# Nanobody variants against zebrafish beta-2-microglobulin

Target, beta-2-microglobulin from Danio rerio: KVSTPKVHVYSHFPGEYGKPNTLICYVSSFHPPDISIELLKNGQVMSDTKQTDLAFEKGWQFHLTKSVAFTPEKGDEYTCSVRHMKETKKFSWEPNM

Starting nanobody: EVQLVESGGGVVQPGGSLRLSCAASGFTGSIALDYWYRQAAGIERELIAAILSSGETRYVDSVKGRFTISRDNSENTMYLQMNSLRAEDTGLYYCATLPLGYSGERKSYWGQGTLVTVSS

The predicted pose of the binder on its target:
Amino acid sequence: KVSTPKVHVYSHFPGEYGKPNTLICYVSSFHPPDISIELLKNGQVMSDTKQTDLAFEKGWQFHLTKSVAFTPEKGDEYTCSVRHMKETKKFSWEPNM
Amino acid sequence: EVQLVESGGGVVQPGGSLRLSCAASGFTGSIALDYWYRQAAGIERELIAAILSSGETRYVDSVKGRFTISRDNSENTMYLQMNSLRAEDTGLYYCATLPLGYSGERKSYWGQGTLVTVSS
Repeated sequence: KVSTPKVHVYSHFPGEYGKPNTLICYVSSFHPPDISIELLKNGQVMSDTKQTDLAFEKGWQFHLTKSVAFTPEKGDEYTCSVRHMKETKKFSWEPNM
Repeated sequence: EVQLVESGGGVVQPGGSLRLSCAASGFTGSIALDYWYRQAAGIERELIAAILSSGETRYVDSVKGRFTISRDNSENTMYLQMNSLRAEDTGLYYCATLPLGYSGERKSYWGQGTLVTVSS
């Protein structure tokens, strides 16, 4: 019955340094709905994030999106840290887009 | 402190109906998800019904068409209307609640359960 989240980290616009953008972490296909999602800049939790309401996918699986406004700079690392069922996995944003 | 209290369990004949209630207190804000689990003897707890803040519902196949989950947000109370009960529905029924609007972590809160016995 447990389903491990699928995680996609991307930006709203192509990842151009110095330009205002939105960092997005889409977390899907998970069960149970207990979950923690954090957006990190250089390992530190970013402020003023927004998270969607829980929504059903198909069956008993859920999805959520967490996002934050940001202006990426060269040398900064952005990650989405997802904790589900006492396991934490981190997913890096790739600014080549 | 968040507290959940189930009620409405009891003994009923096959084909009968019961309405379970789950009263929630101690929340600030509103509820993102309410759901019911049941546990029969010797079996792991099974998620049987859920209702999101949007009003969207989901049911396990064995109860579809017979059970209806609903919520009264003004009373912070969730219900499970159980119709056409079968012996297989016998078990301990738990409600659970996931608060809406947290900044990073979603944690479910659980009740103590209410017993439903379906016997002739």

All structures and outcomes described here are computed predictions rather than laboratory measurements.

## Trial 1: L33->F + R58->W + R106->Y

Q: With the starting nanobody as the reference, what does an aromatic mutation in each CDR do?

A: Predicted binding is probably weaker. Binder F33 adds contact with target W60, but W58 and Y106 give up the arginines' hydrogen bonds to the target backbone at G59 and T52. A new bond from Y106 to the backbone of target L54 may not repay those losses.

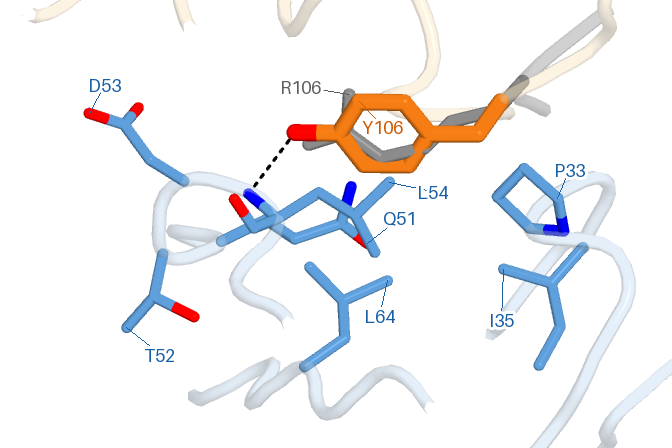
R106->Y, with the old side chain gray, the new one orange, and target residues including I35, T52 and L54 blue. Dashes in these pictures mark polar contacts in a single prediction; the discussion ignores those that don't recur across predictions.

## Trial 2: L33->Y + L98->Y

Q: How do tyrosines fare in place of leucines in CDR1 and CDR3?

A: They are strongly disfavored by the calculation. Both leucines rest against target P33 and L54, and the variant has no reliable pose. Larger rings with polar tips may fit this nonpolar patch poorly.

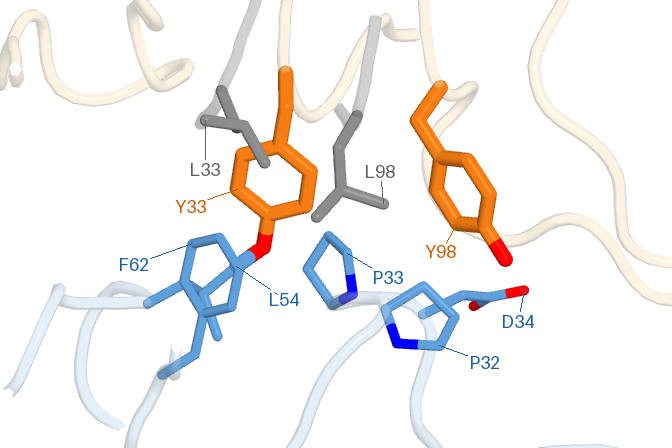
L33->Y + L98->Y near target P33, L54 and F62.

## Trial 3: Y35->R + E105->Q

Q: What follows when CDR1 gains a positive charge and CDR3 loses a negative one?

A: Predicted binding is far weaker, and the binder cannot be placed with confidence. In the reference, binder Y35 grazes target P33 and D34, while E105 forms a salt bridge with target R83. Glutamine cannot supply that charge, though either mutation could be responsible.

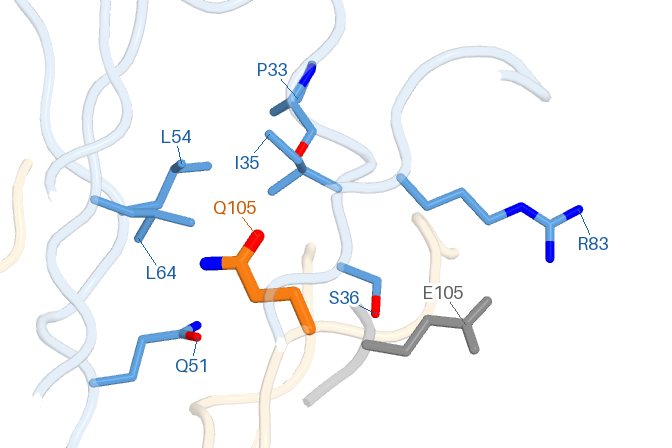
E105->Q near target S36 and R83.

## Trial 4: T57->L + R58->W + S103->L

Q: What is the effect of making CDR2 and CDR3 more hydrophobic?

A: It is predicted to weaken binding greatly, leaving no dependable pose. Binder T57 hardly meets the target, and S103 bonds to target K66 through its backbone. R58 lies against target F56 and W60 and bonds to the G59 backbone, so replacing it may contribute.

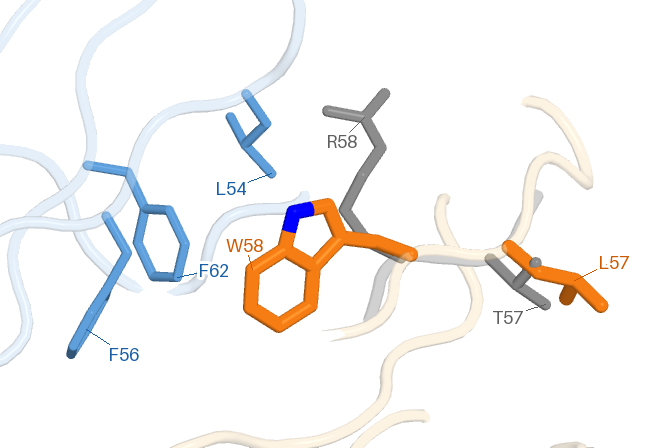
T57->L + R58->W with target L54, F56 and F62, the old binder overlaid on the new pose.

## Trial 5: L33->W + R58->Y

Q: How does the calculation treat tryptophan in CDR1 with tyrosine in CDR2?

A: The pair is computed to be highly unfavorable, with no trustworthy pose. Binder L33 sits among target P33, L54 and F62, where tryptophan may be too bulky. Tyrosine may also miss the bond that R58 makes to target G59.

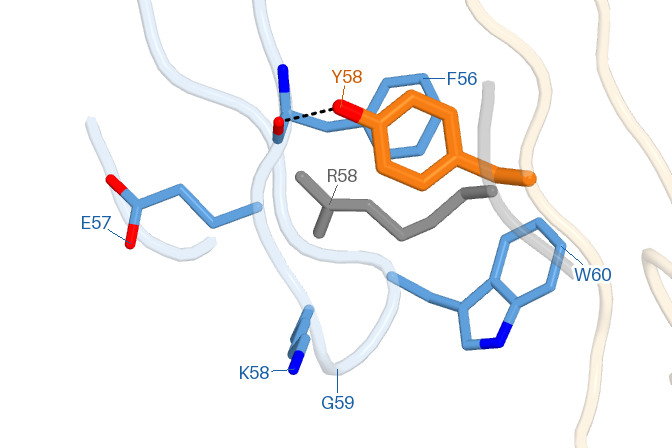
R58->Y near target F56, G59 and W60.

## Trial 6: S30->T + P99->L + G104->S

Q: What happens when CDR1 and CDR3 positions with little target contact change?

A: Predicted binding is far stronger, and this variant becomes the reference. Binder S104 hydrogen-bonds to target K66, which glycine only brushed, and L98 gains contact with target D34. T30 and L99 make no lasting contact, so a change in loop shape may contribute. No mutation can be credited alone.

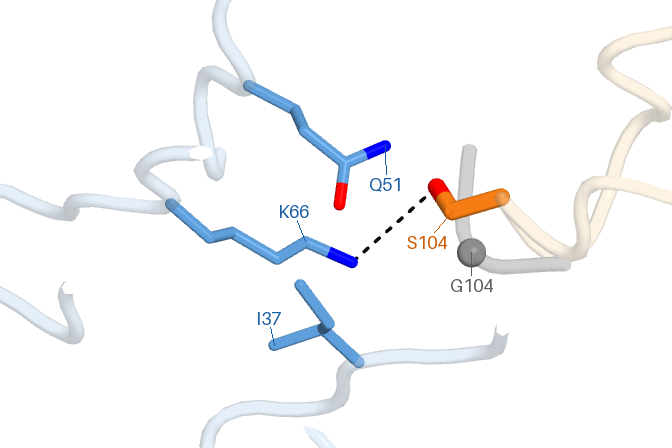
G104->S near target I37, Q51 and K66.

## Trial 7: R106->Y + S108->Y

Q: What comes of placing two tyrosines late in CDR3?

A: They are predicted to weaken binding sharply. Binder Y106 keeps the backbone pairing with target I35 but loses the bond to T52. Y108 leans on target D34 without the hydrogen bonds that serine made, suggesting that bulk is a poor substitute beside this acidic residue.

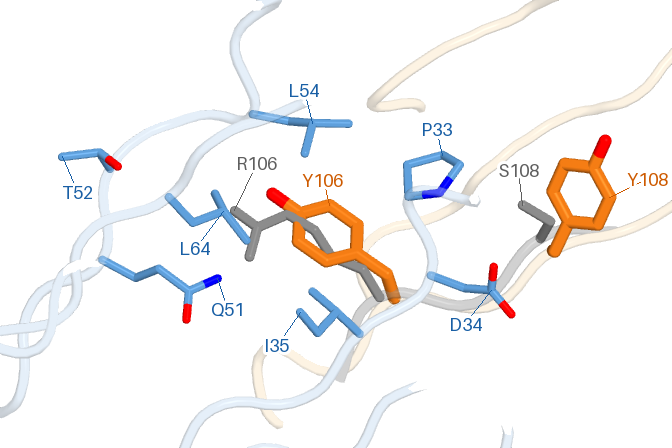
R106->Y + S108->Y near target D34, I35 and T52.

## Trial 8: T30->S + L33->M

Q: How does CDR1 fare with its serine restored and a methionine added?

A: The pair is favored by the calculation and becomes the reference. Binder position 30 still has no steady contact. M33 keeps leucine's contacts with target P33, L54 and F62 but drops F56. Its flexible chain may fit more comfortably, though the contacts alone do not explain the gain.

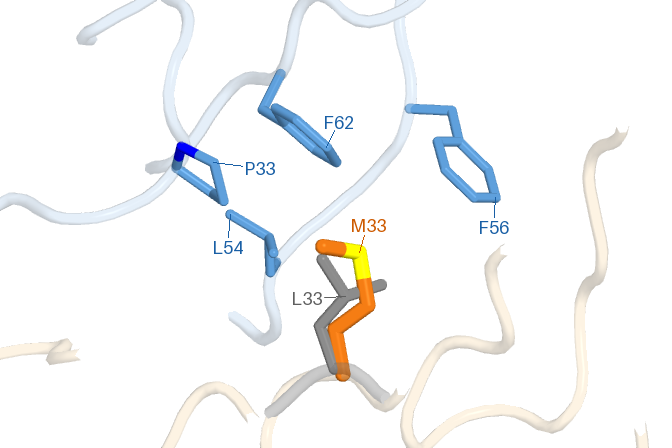
L33->M among target P33, L54, F56 and F62.

## Trial 9: A32->E + S104->G

Q: What do an acid in CDR1 and a return to glycine in CDR3 do?

A: Predicted binding is about the same, so the reference stays. Binder E32 comes near the like charge of target D53. S104 only skims the target in the current reference, as does glycine, which suggests that its earlier bond to target K66 is not essential.

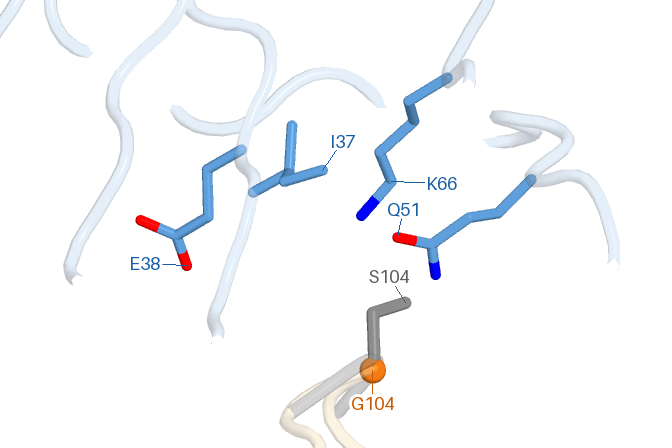
S104->G near target I37, E38, Q51 and K66.

## Trial 10: M33->L + R106->Y

Q: What results from pairing leucine in CDR1 with tyrosine in CDR3?

A: The change is computed to be roughly neutral and is not kept. Binder L33 touches target F56 and F62, losing P33 and L54. Y106 trades hydrogen bonds to target Q51 and T52 for packing against I35 and L54, so gains and losses may cancel.

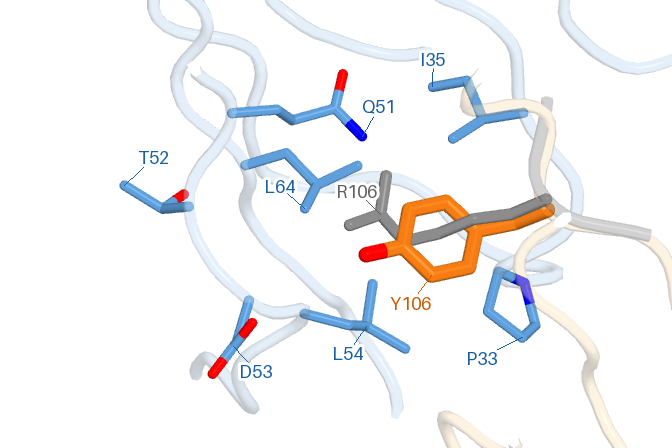
R106->Y near target I35, Q51, T52 and L54.

## Trial 11: E56->M + Y59->F

Q: How does removing polar groups from CDR2 affect the design?

A: Predicted binding is essentially unchanged, and the reference stands. Binder M56 meets target F56 as glutamate did, and F59 still just brushes target W60. Elsewhere, the salt bridge from binder E105 to target R83 disappears, hinting that it is dispensable.

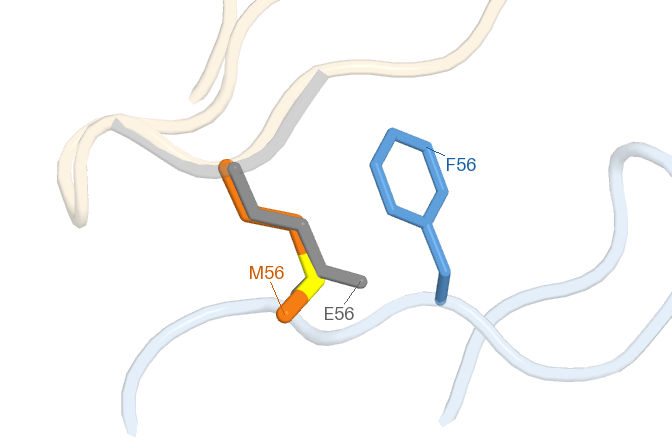
E56->M beside target F56.

## Trial 12: R58->N + R106->Y

Q: What if the interface arginines of CDR2 and CDR3 both become neutral?

A: Predicted binding is weaker. Binder N58 keeps contact with target F56, G59 and W60 but loses the bond to the E57 backbone, perhaps for lack of reach. Y106 gives up bonds to target Q51 and T52, and binder M33 slips off target P33 and L54.

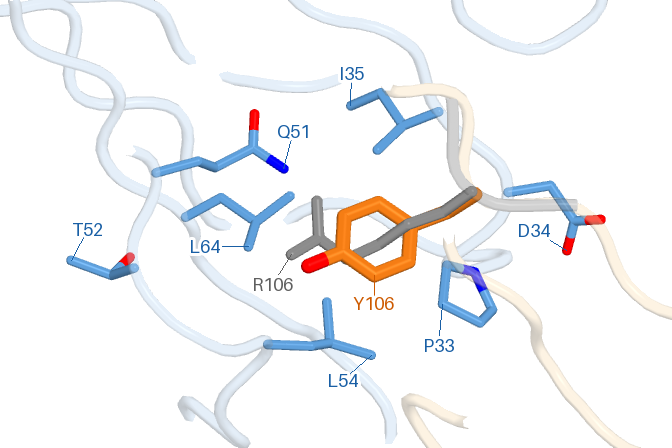
R106->Y near target I35, Q51, T52 and L64.

## Trial 13: A50->D + R58->I + S104->F

Q: How do aspartate and isoleucine in CDR2 combine with phenylalanine in CDR3?

A: They are computed to be very unfavorable, and no reliable pose emerges. Binder A50 and R58 both lie against target F56 and W60. Burying a charge beside those rings is plausibly costly, and isoleucine's side chain cannot hydrogen-bond. The part played by F104 is unclear.

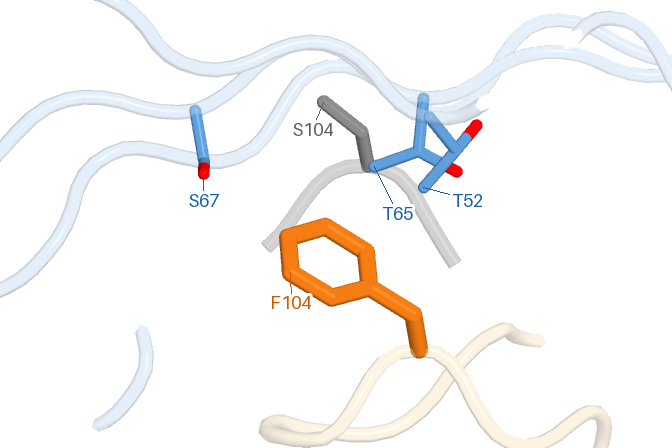
S104->F with target T52, T65 and S67, the old binder overlaid on the new pose.

## Trial 14: R58->N + L98->N

Q: What does an asparagine in each of CDR2 and CDR3 bring?

A: Predicted binding is much weaker. Binder N58 again loses the bond to target E57, while N98 leaves target P33 and D34 for L54. New hydrogen bonds elsewhere apparently fail to compensate, and the target's proline probably prefers a nonpolar neighbor.

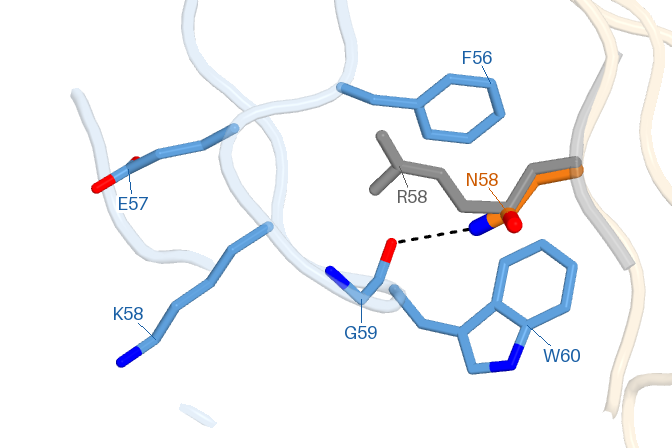
R58->N near target F56, E57, G59 and W60.

## Trial 15: A50->Y + R106->Y

Q: How do tyrosines fare in place of a CDR2 alanine and a CDR3 arginine?

A: They are heavily disfavored by the calculation. Binder Y50 still meets target F56 and W60, but binder M33 and L52 lose target L54, and L47 loses its backbone bond to W60. Since Y106 appears in a neutral pair in trial 10, crowding at position 50 is the likelier cause.

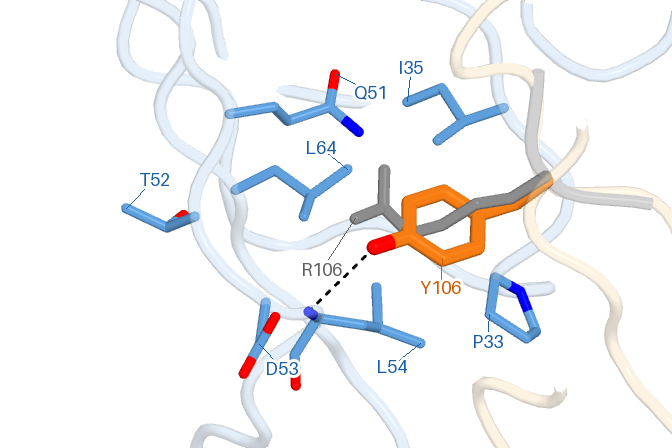
R106->Y near target I35, L54 and L64.

## Trial 16: M33->L + S53->G

Q: What happens with leucine in CDR1 and glycine in CDR2?

A: The pair is predicted to weaken binding. Binder L33 keeps methionine's partners and adds target F56, while G53 loses a faint contact with target D53. Bonds to target W60 and Q51 vanish as others form to I37 and E38, so the contacts give no clear explanation.

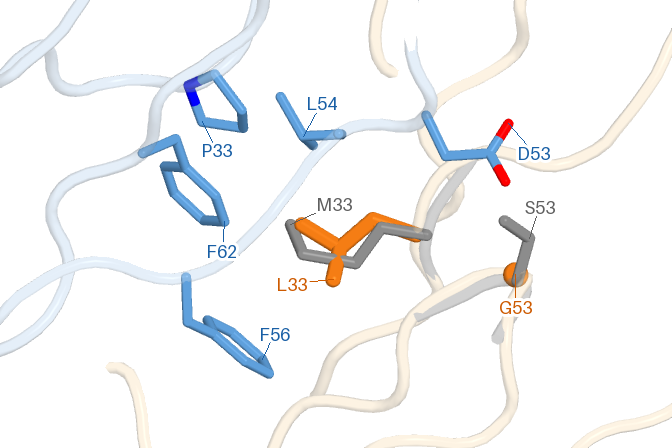
M33->L + S53->G near target P33, D53, L54 and F56.

## Trial 17: M33->L + R58->N

Q: How does the same leucine fare alongside asparagine in CDR2?

A: This combination is computed to be unfavorable. Binder L33 again adds target F56, but N58 lacks the bond to target E57. Binder L47 and R106 also lose bonds to target W60 and Q51, and this thinner network may account for the result.

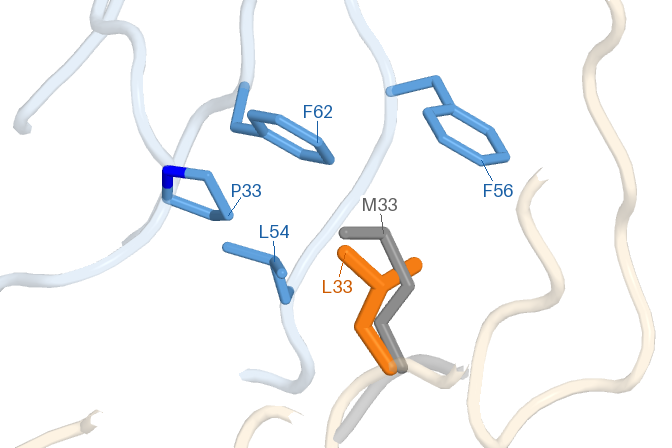
M33->L among target P33, L54, F56 and F62.

## Trial 18: A32->E + R106->L

Q: What follows from glutamate in CDR1 together with leucine in CDR3?

A: Predicted binding is slightly stronger, and both mutations are kept. Binder E32 bonds to the backbone of target L54, despite the nearby like charge of D53. L106 loses bonds to target Q51 and T52 but keeps the backbone pairing with I35 and nestles against I35 and L64, a plausible hydrophobic match. Either mutation may supply the gain.

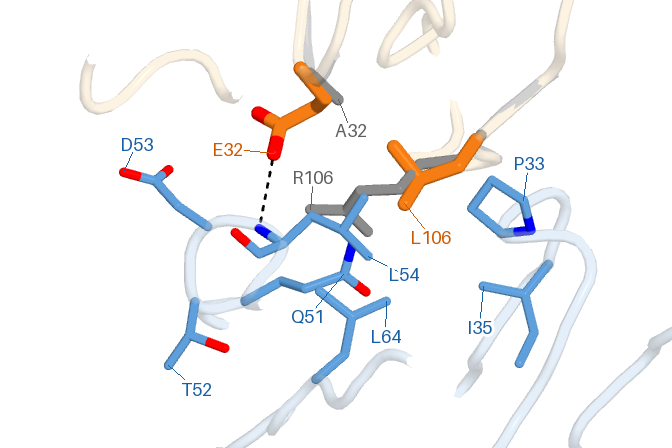
A32->E + R106->L near target I35, D53, L54 and L64.

## The best design and what the target wants

The trial 18 variant is the best overall, with far stronger predicted binding than the start. It carries A32->E + L33->M + P99->L + G104->S + R106->L.

Final nanobody: EVQLVESGGGVVQPGGSLRLSCAASGFTGSIEMDYWYRQAAGIERELIAAILSSGETRYVDSVKGRFTISRDNSENTMYLQMNSLRAEDTGLYYCATLLLGYSSELKSYWGQGTLVTVSS

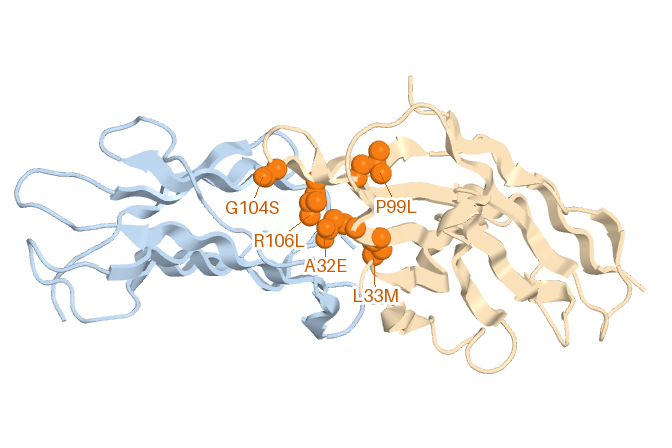
The final complex, with the target pale blue, the binder pale orange and side chains that differ from the start as orange spheres.

The predictions favor medium-sized nonpolar side chains around target P33, L54 and F62, with methionine at binder position 33 and leucine at 98. Target F56 and W60 are covered by binder L47, A50, L52, E56 and R58. Here the preference appears to be a small residue at 50 and arginine at 58, which both lies against the rings and bonds to the target backbone. Every variant replacing R58 is disfavored, one only tentatively, though each carries other mutations too.

In CDR3, the favored designs keep S108 hydrogen-bonded to target D34. Position 106 pairs with the backbone of target I35 as arginine, tyrosine or leucine, so it seems to need a side chain that can reach target L64 more than it needs a charge. Binder E105 pairs with target R83, though that bridge may be optional. L99 and S104 are worth retaining because they arrive with the largest predicted gain, even if their separate roles are unresolved.

The calculations argue against combinations that put aromatic rings at binder positions 33, 50, 98 or 108, a charge at 50, or a small polar residue at 98.